# Design review: a nanobody against bacterial ribosomal protein bL21

The target is the large ribosomal subunit protein bL21, from Bacteria.

Target sequence: MFAVIQTGGKQYKVASGDVIRVEKLAGEAGAEVVLDQVLMVGDKIGVPVVAGASVKATVVAQARGEKIIVFKKRRRQNSRRKNGHRQDLTILRITDISAG

Starting nanobody sequence: QVQLQESGGGLVQAGGSLRLSCAGSGRISDDYVWAWFRQAPGKEREFVSSIIWGNGKPVYRDSVKGRFTIARDNAANAVYLQMNSLKPEDTAVYYCAALNLYIADDYWGQGTQVTVSS

Predicted starting complex, target first:
């Protein structure tokens, strides 16, 4: 069974056991998190979310922002944002999908 | 293509110790977290411990804190899980994973059985 969740302004198609990298979420590594912004699950489609649905995941790690080669081909954009390319990511493993 | 191989599993009495090893067949960069998961029969695979290769920072699930220790060996391209004070509920197949921190580039081992008898 698959779900589509929304977090950090992005959408992720997930199944139990999947590992995903999302915009930083609060939570210690090793902790369980609950993702309740479920846009779709199984045959249910949210308007905008599926009421009562949730996705549980374990935080595997909290990573500092990815390295971006900002000086190669994107200097003009980077000058306007001044080192704003780095983003922290949370590595999650999906443990449970509930349709509600 | 990198492959992970677990070893060190076996049968042990409650209160005993085992040391699991996970060796990679090729160099995995600093941008990976190496993690142990376990799966008991009829249960979902669960997180046990992890260590970010680049900084060596360990993490443990609450139920194993103080009993299990994860460590890396950069020269051997391996991680270890020292499991002390083992309990019957620690019985599971233990899986090693190397997960890229930024992109979907994940490696999993085949698992090693740990059985803790009462």

Both the structures and the outcomes below are computed rather than measured: each change in binding reflects how a structure prediction model scored that mutant's interface. Residues are numbered sequentially along each chain as shown.

## N100D

Asn100 sits in CDR3 of the nanobody. In the starting design, which served as the first baseline, its backbone hydrogen bonded to Arg21 of the target. The mutation replaced the neutral side-chain amide with a carboxylate, placing a negative charge close to a positively charged target residue.

The mutant was predicted to destabilize the complex, by a plain margin, so the baseline stayed as it was. Asp100 kept the backbone hydrogen bond to Arg21. Elsewhere, the binder's Glu44 gained a salt bridge with target Arg93, and Tyr102 now rested against Ala63. The contacts therefore do not explain the loss. They do show that a hydrogen bond made by the backbone can survive a side-chain change without the mutant scoring well.

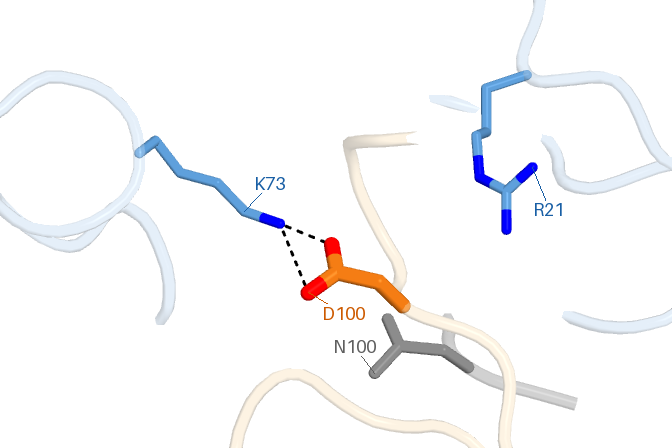
Close-up of N100D, with the old side chain in gray, the new one in orange and target residues Arg21 and Lys73 in blue. Throughout, dashed lines are the polar contacts of just the one model drawn; the discussion ignores those that don't recur across predictions.

## A104W

Ala104, also in CDR3, made only marginal contact with target Arg21. The mutation exchanged one of the smallest side chains for the largest, a broad aromatic ring system.

In silico, the mutant underperformed the unchanged baseline by a large margin. Trp104 still had no more than a glancing contact with Arg21, so the added surface found no real partner on the target. A likely reason is size: a bulky, mostly apolar group that gains no contacts may simply be hard to accommodate here.

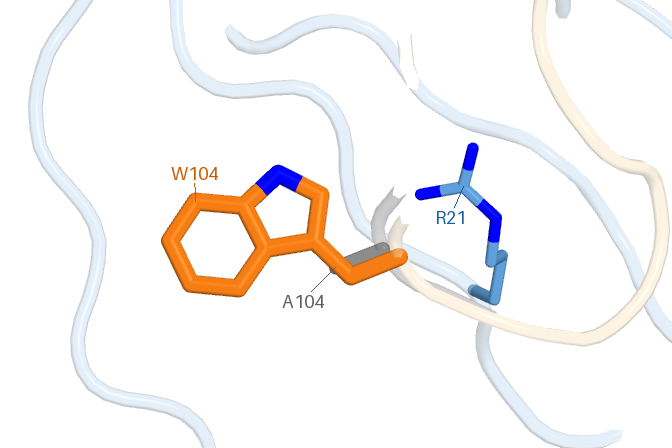
Close-up of A104W, with target residue Arg21 drawn.

## S50T

Ser50 lies in CDR2, and its side chain hydrogen bonded to the backbone of target Val60. Threonine keeps the hydroxyl group and adds a methyl, so the mutation preserved the hydrogen-bonding chemistry while making the side chain bulkier and branched next to the backbone.

This conservative-looking change was predicted to be strongly deleterious, and Ser50 was retained. The model no longer placed the mutant reliably against the target, so no new contacts can be read from it. Since the hydroxyl was still present, losing the polar group cannot be the cause. Crowding from the added branch is possible, though the prediction does not establish it.

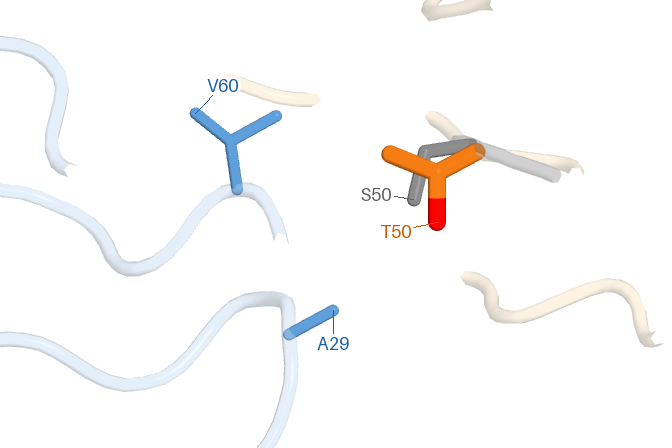
Close-up of S50T, with target residues Ala29 and Val60 drawn.

## L99P

In the baseline, the CDR3 residue Leu99 made an apolar contact with target Val19. The mutation put proline in its place. Proline is also apolar, but it is smaller than leucine, and its ring restricts the backbone.

The complex was predicted to be severely destabilized, and the baseline was kept. The modelled position of the mutant was too uncertain to support any contact. The likely reason is that proline's rigidity disturbed a loop whose neighboring residue, Asn100, bonds to the target through its backbone.

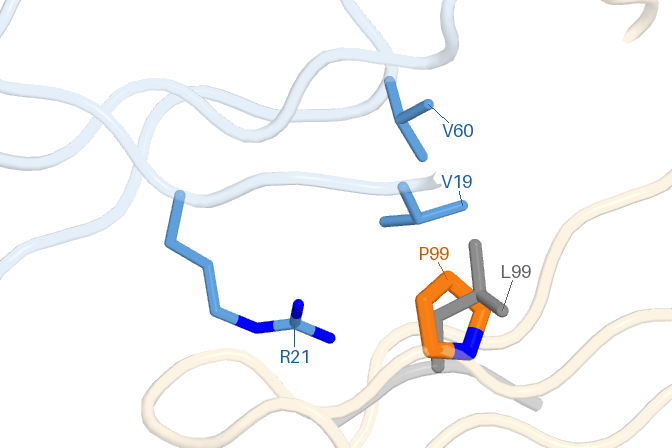
Close-up of L99P, with target residues Val19, Arg21 and Val60 drawn.

## V33I with V59P

This mutant changed two CDRs at once. Val33 in CDR1 sat against target Ala61, while Val59 in CDR2 lay against target Ala29. V33I enlarged one aliphatic side chain slightly, and V59P replaced the other with a rigid proline.

Together the mutations were predicted to be highly deleterious, so neither was adopted. The model gave no dependable placement for the pair. Proline's restricted backbone is a plausible contributor, but the extra bulk of isoleucine could also have mattered, and this mutant cannot separate the two.

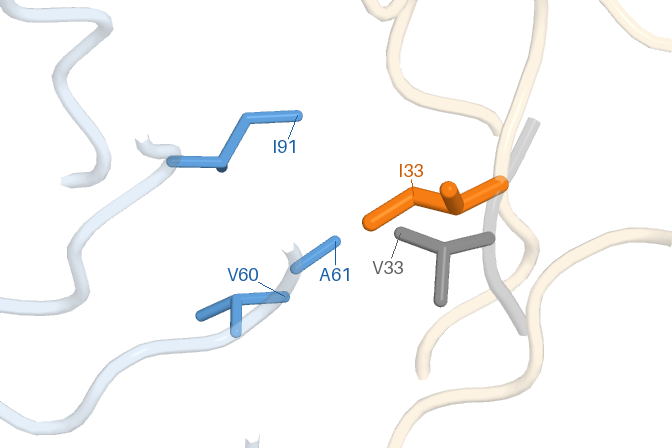
Close-up of the V33I site, with target residues Val60, Ala61 and Ile91 drawn.

## S50N

This mutation returned to position 50 in CDR2, where the baseline's Ser50 side chain hydrogen bonded to the backbone of target Val60. Asparagine is also polar and uncharged, but longer, and it carries an amide in place of the hydroxyl.

The mutant outperformed the baseline in silico by a plain margin, and Asn50 was carried forward. Its side chain kept the hydrogen bond to the Val60 backbone. Around it, Phe37 of the binder gained contact with Val60, and Glu44 gained a salt bridge with Arg93 and contact with Thr95, while Phe47 gave up its contacts with Thr58 and Val60. The likely reason is that the amide suits this polar spot. The Glu44 salt bridge is weaker evidence, because it also appeared in N100D, which fared worse.

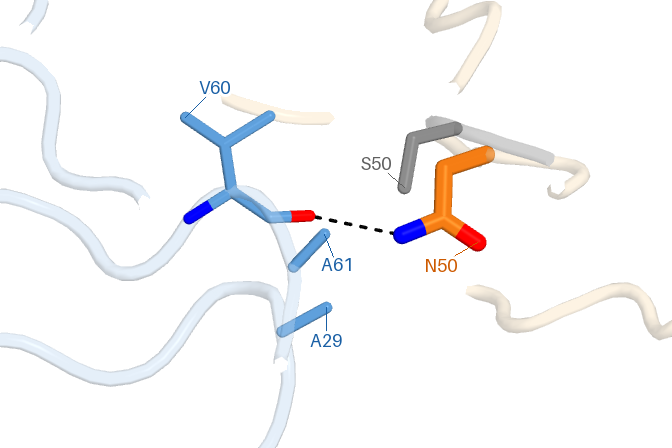
Close-up of S50N, with target residues Ala29, Val60 and Ala61 drawn.

## D31Q with L101N

In the new baseline, Asp31 in CDR1 formed a salt bridge with target Lys67, and Leu101 in CDR3 made apolar contact with target Ala63. D31Q removed a negative charge while keeping a polar side chain. L101N swapped a greasy side chain for a polar amide.

The double mutant was predicted to destabilize the complex greatly, and the Asn50 baseline remained in place. No reliable contacts were modelled for either new residue. Both changes worked against the existing chemistry, one by removing a charge that faced a lysine and the other by placing a polar group against an alanine. Their individual shares are unknown.

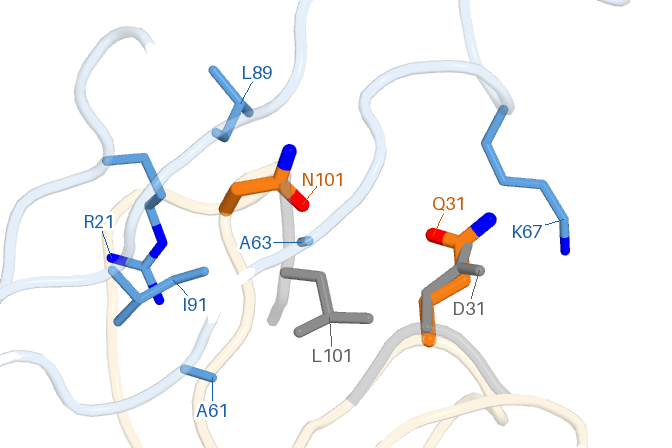
Close-up of D31Q and L101N, with the mutant laid onto the baseline's pose and target residues Arg21, Ala61, Ala63, Lys67, Leu89 and Ile91 drawn.

## V33I with I103Y

Val33 again started in contact with target Ala61. Ile103, in CDR3, hydrogen bonded to target Arg21 through its backbone. The mutations added a little aliphatic bulk at position 33 and exchanged an aliphatic side chain for a larger aromatic one at position 103.

Against the baseline, the pair scored far worse and was dropped. The model could not settle on a trustworthy arrangement. Tyrosine has a backbone too, so the Arg21 hydrogen bond was not ruled out by chemistry. Added size at one or both sites is the more likely difficulty, but the pairing leaves open which site was responsible.

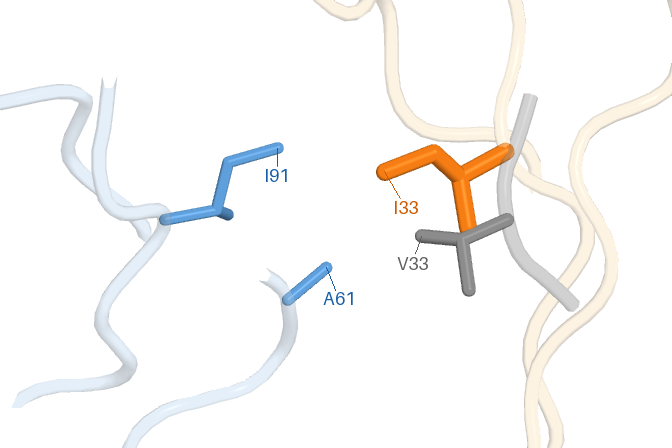
Close-up of the V33I site, with target residues Ala61 and Ile91 drawn.

## N50R with L101V

The baseline's Asn50 side chain hydrogen bonded to the Val60 backbone, and Leu101 contacted Ala63. N50R introduced a long, positively charged side chain, while L101V kept the aliphatic character but shortened the side chain.

This combination was predicted to be strongly deleterious, and Asn50 and Leu101 both stayed. Val101 still contacted Ala63. Arg50, by contrast, made only slight contact with Ala29, Val60 and Ala61 and no longer formed the hydrogen bond, and Glu44 lost its contact with Thr95. The lost hydrogen bond makes N50R the more obvious suspect, although the smaller side chain at position 101 may also have contributed.

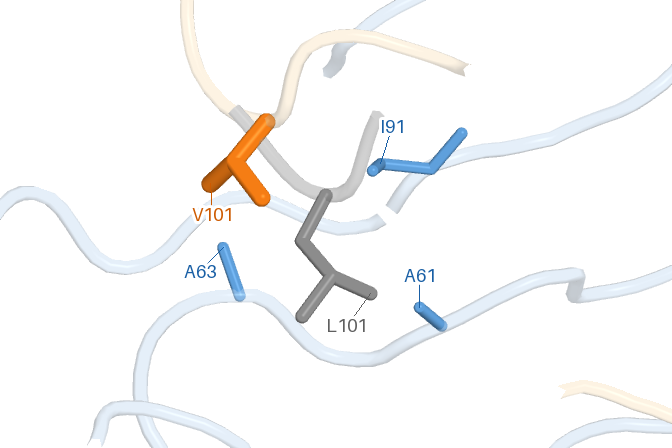
Close-up of the L101V site, with target residues Ala61, Ala63 and Ile91 drawn.

## N100E

The baseline still carried Asn100, with its backbone hydrogen bonded to target Arg21. This mutation tested a negative charge at the position again, now on a side chain one carbon longer than aspartate.

The mutant was predicted to destabilize the complex by a large margin, leaving the baseline unchanged. The backbone hydrogen bond to Arg21 persisted. Tyr102 shifted from Gly65 toward Arg86, and the binder's Asp62 came near target Glu28, which has the same charge. That last approach is unfavorable, but the contacts do not show that it caused the drop. Being near an arginine was evidently not enough to make an acid favorable at position 100.

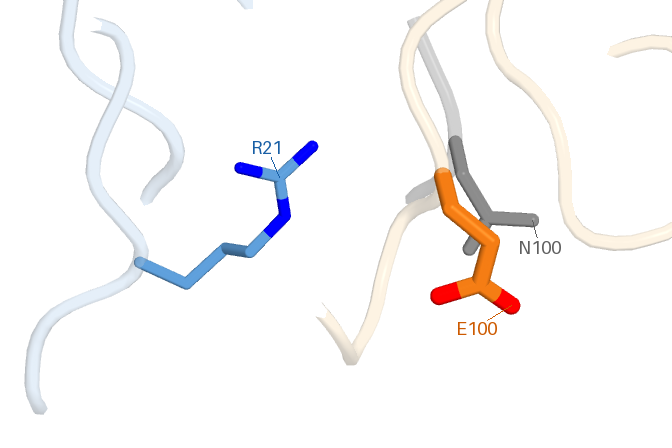
Close-up of N100E, with target residue Arg21 drawn.

## D106L

Near the end of CDR3, Asp106 formed a salt bridge with target Arg21 and also touched Val19. The mutation replaced its carboxylate with an uncharged aliphatic side chain of broadly similar size.

In silico, the mutant underperformed badly, and Asp106 was retained. No dependable pose remained from which to read new contacts. The likely reason is the lost charge: leucine might still touch Val19, but it cannot form a salt bridge with Arg21.

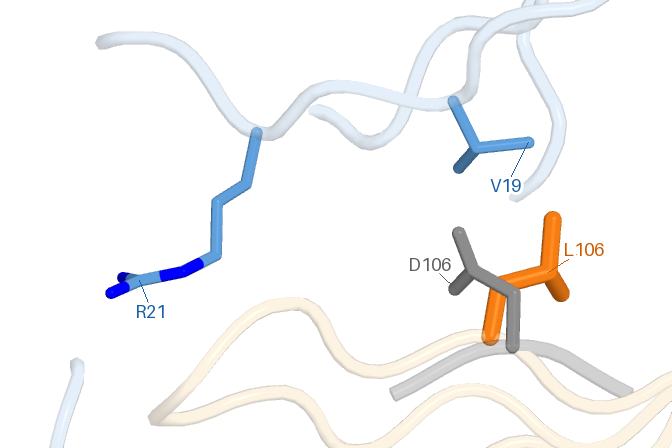
Close-up of D106L, with target residues Val19 and Arg21 drawn.

## L99F with L101D

In the current baseline, Leu99 contacted target Val60 and Leu101 contacted target Ala63. L99F kept an apolar side chain but made it larger and aromatic. L101D replaced an apolar side chain with a charged one.

The pair was predicted to be severely deleterious and was not carried forward. The model offered no confident placement of either residue. A carboxylate suits an apolar contact such as Ala63 poorly, which makes L101D a reasonable suspect. That remains an inference, because L99F changed at the same time.

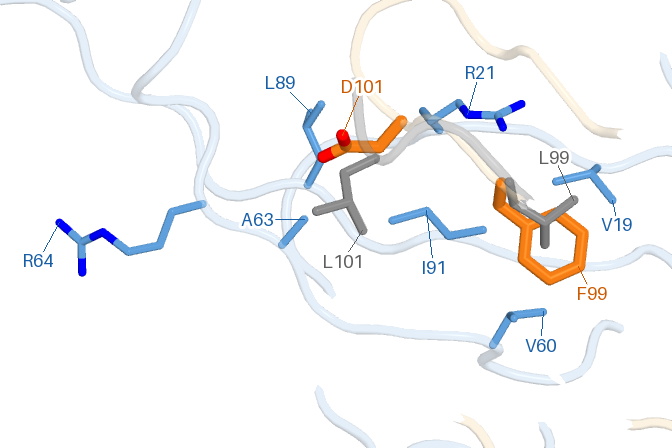
Close-up of L99F and L101D, with the mutant laid onto the baseline's pose and target residues Val19, Arg21, Val60, Ala63, Arg64, Leu89 and Ile91 drawn.

## N100S with Y102Q

Asn100 made its backbone hydrogen bond to Arg21. Tyr102, two residues along CDR3, hydrogen bonded through its side chain to the backbone of Arg64 and lay against Arg64 and Gly65. N100S shortened a polar side chain, and Y102Q replaced an aromatic ring with a flexible amide.

The complex was predicted to be greatly destabilized, so the baseline kept both original residues. Neither replacement had a reliable modelled position. Losing the aromatic surface at position 102 is a plausible reason, since glutamine is polar but has no ring. The contribution of N100S cannot be separated from it.

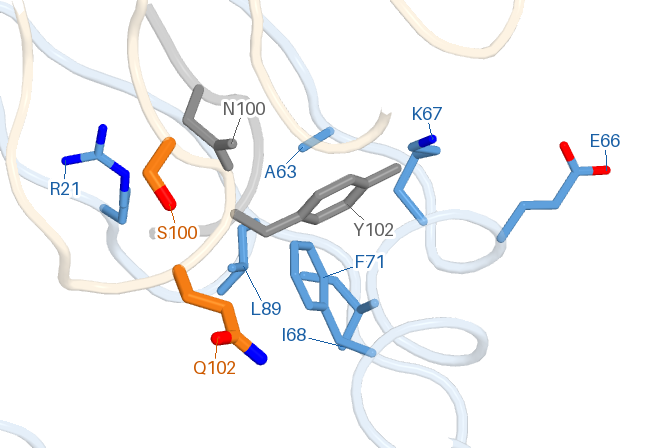
Close-up of N100S and Y102Q, with target residues Arg21, Ala63, Glu66, Lys67, Ile68, Phe71 and Leu89 drawn.

## L99F with Y102W

The baseline's Leu99 contacted Val60, while Tyr102 hydrogen bonded to the Arg64 backbone and lay against Arg64 and Gly65. L99F put an aromatic ring in place of an aliphatic side chain. Y102W enlarged an existing aromatic group and removed the tyrosine hydroxyl.

The double mutant was predicted to stabilize the complex, plainly improving on the baseline, and both mutations were carried forward. Phe99 touched both Val19 and Val60. Trp102 lost the hydrogen bond to Arg64 but reached Ala63, Arg64, Gly65, Arg86 and Leu89. Broader apolar and aromatic contact is the likely reason, and it seems to have outweighed the lost hydrogen bond. The gain belongs to the pair, as neither mutation was tested alone.

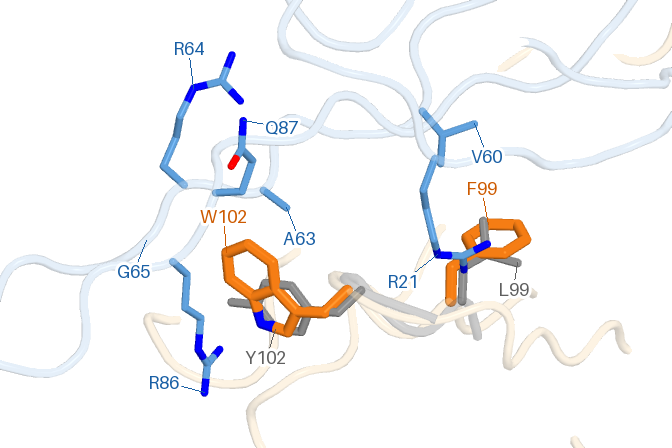
Close-up of L99F and Y102W, with target residues Arg21, Val60, Ala63, Arg64, Gly65, Arg86 and Gln87 drawn.

## V59N with L101D

With Phe99 and Trp102 now in the baseline, Val59 contacted target Ala29 and Leu101 contacted Ala63. V59N made the CDR2 residue polar, and L101D placed a negative charge in the middle of CDR3.

The mutant fell far below the baseline in silico, and neither change was kept. Asn59 still touched Ala29, and Asp101 still touched Ala63. The visible damage was next door, where Trp102 lost its contacts with Ala63, Arg64 and Leu89. A charge in an apolar setting may have disturbed the neighboring tryptophan, but V59N cannot be cleared of blame.

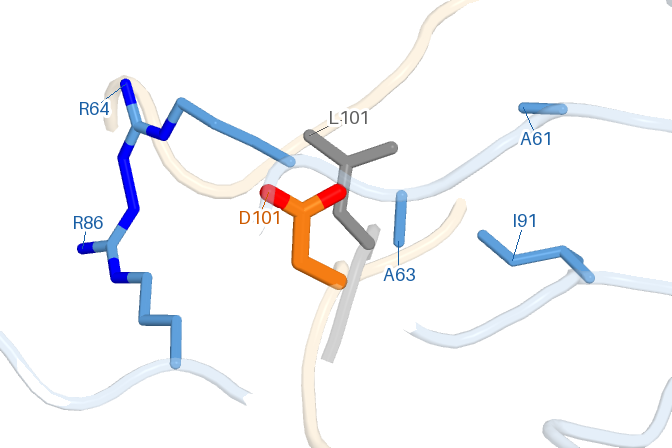
Close-up of the L101D site, with target residues Ala61, Ala63, Arg64, Arg86 and Ile91 drawn.

## V33E with N100Q

Val33 contacted target Ala61, and the backbone of Asn100 hydrogen bonded to Arg21. V33E replaced a small apolar side chain with a longer, negatively charged one. N100Q kept the amide but extended the side chain.

Together they were predicted to be strongly deleterious, and the baseline stood. The binder adopted a different pose, in which Glu33 formed a salt bridge with Arg93 while Gln100 had no steady contact with the target. The new salt bridge evidently did not compensate for giving up the earlier arrangement. Which mutation prompted the shift is unclear.

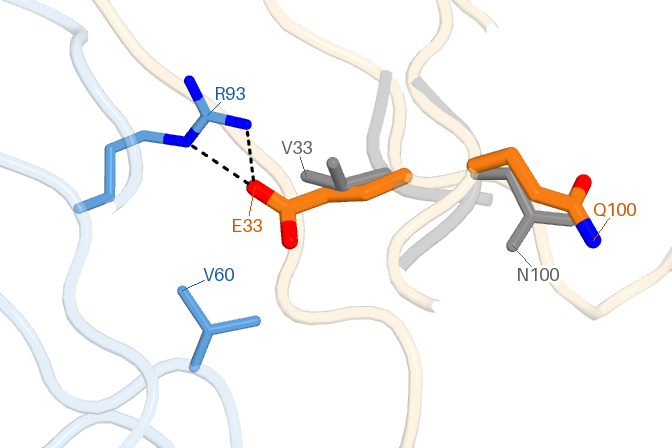
Close-up of V33E and N100Q, with the old binder laid onto the new pose and target residues Val60 and Arg93 drawn.

## G54S with P58R

Gly54 and Pro58 both lie in CDR2, and neither had a steady contact with the target in the baseline. G54S added a small hydroxyl-bearing side chain. P58R replaced a rigid, apolar residue with a long, positively charged one.

The pair was predicted to be beneficial by a plain margin, and both mutations joined the baseline. Yet neither Ser54 nor Arg58 made a steady contact with the target. The contacts therefore leave the improvement unexplained, and it cannot be assigned to one mutation or the other. An indirect effect within the nanobody is possible, but nothing here demonstrates it.

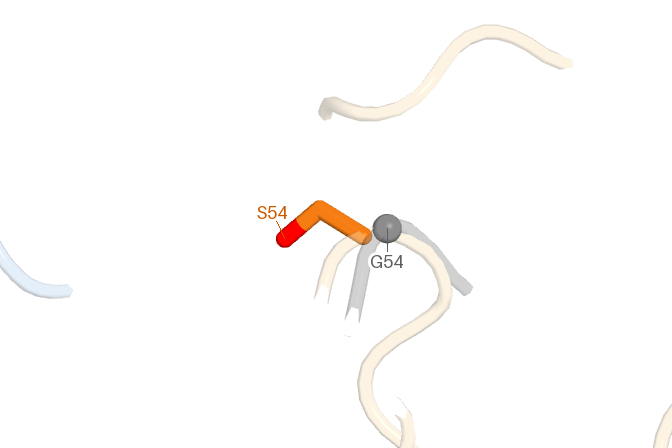
Close-up of the G54S site, where no target residue lies close enough to be drawn.

## F99S with D106S

In this baseline, Phe99 touched Val19 and Val60, while Asp106 formed a salt bridge with Arg21 and also touched Val19. The two mutations put a small, polar, uncharged serine at each position, removing an aromatic ring from one and a charge from the other.

The mutant was predicted to destabilize the complex by a large margin, so Phe99 and Asp106 remained. The model gave no trustworthy pose for the serines. Serine can supply neither the apolar surface of phenylalanine nor the charge of aspartate, so both losses may have contributed, in unknown proportions.

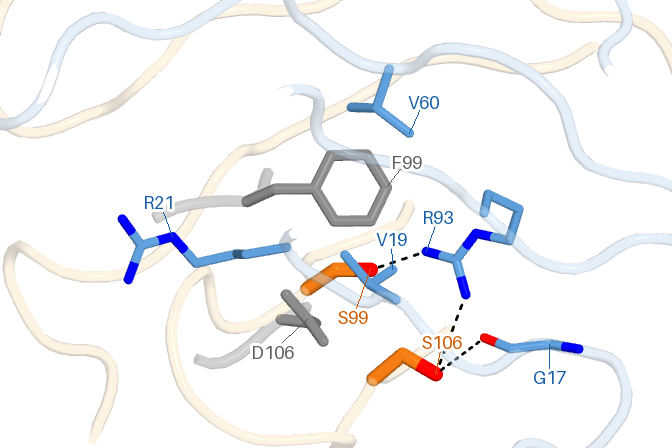
Close-up of F99S and D106S, with target residues Gly17, Val19, Arg21, Val60 and Arg93 drawn.

## The best design

The best design overall was the baseline left standing after these comparisons. It combined S50N, L99F, Y102W, G54S and P58R, and was predicted to bind far better than the starting nanobody.

Best design sequence: QVQLQESGGGLVQAGGSLRLSCAGSGRISDDYVWAWFRQAPGKEREFVSNIIWSNGKRVYRDSVKGRFTIARDNAANAVYLQMNSLKPEDTAVYYCAAFNLWIADDYWGQGTQVTVSS

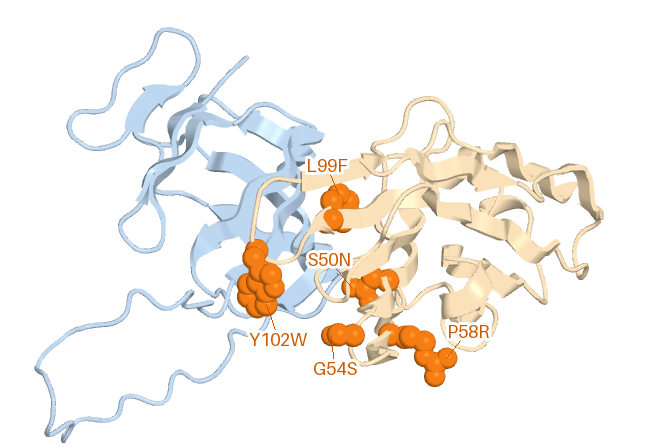
The whole complex, with the target in pale blue, the binder in pale orange and the side chains that differ from the start as orange spheres.

## What this target wants from a binder

The predictions favor a CDR3 that pairs apolar contacts with one well-placed negative charge. Position 99 calls for an apolar side chain against Val19 and Val60. Phenylalanine was part of a successful pair, whereas proline alone was strongly unfavorable. Position 102 appears to favor a large aromatic group spread across Ala63, Arg64, Gly65, Arg86 and Leu89, though tryptophan was tested there only alongside Phe99.

Asp106 is best left alone. It pairs with Arg21, and leucine on its own was heavily penalized. That does not make every nearby position suitable for an acid: at position 100, aspartate and glutamate each scored worse on their own, even with the backbone hydrogen bond to Arg21 intact. Asparagine remains the favored choice there.

In CDR2, position 50 wants an uncharged polar side chain that can hydrogen bond to the Val60 backbone. Asparagine was favored over serine, while threonine was strongly disfavored, so polarity alone is not enough. Arginine also looks unpromising, though it was tested only together with L101V.

Leucine at 101 and valine at 33 are the safer choices beside Ala63 and Ala61. Every mutant that altered either one scored far worse, but always with a second mutation present. The same caution applies to valine at 59 beside Ala29. At position 104, the predictions favor keeping the small alanine over tryptophan.

Finally, individual contacts are an imperfect guide. A new salt bridge to Arg93 accompanied both better and worse mutants, and G54S with P58R helped without steadily touching the target. The predictions favor preserving the arrangement as a whole over collecting extra charge pairs, and testing the paired mutations separately would show which of them matter.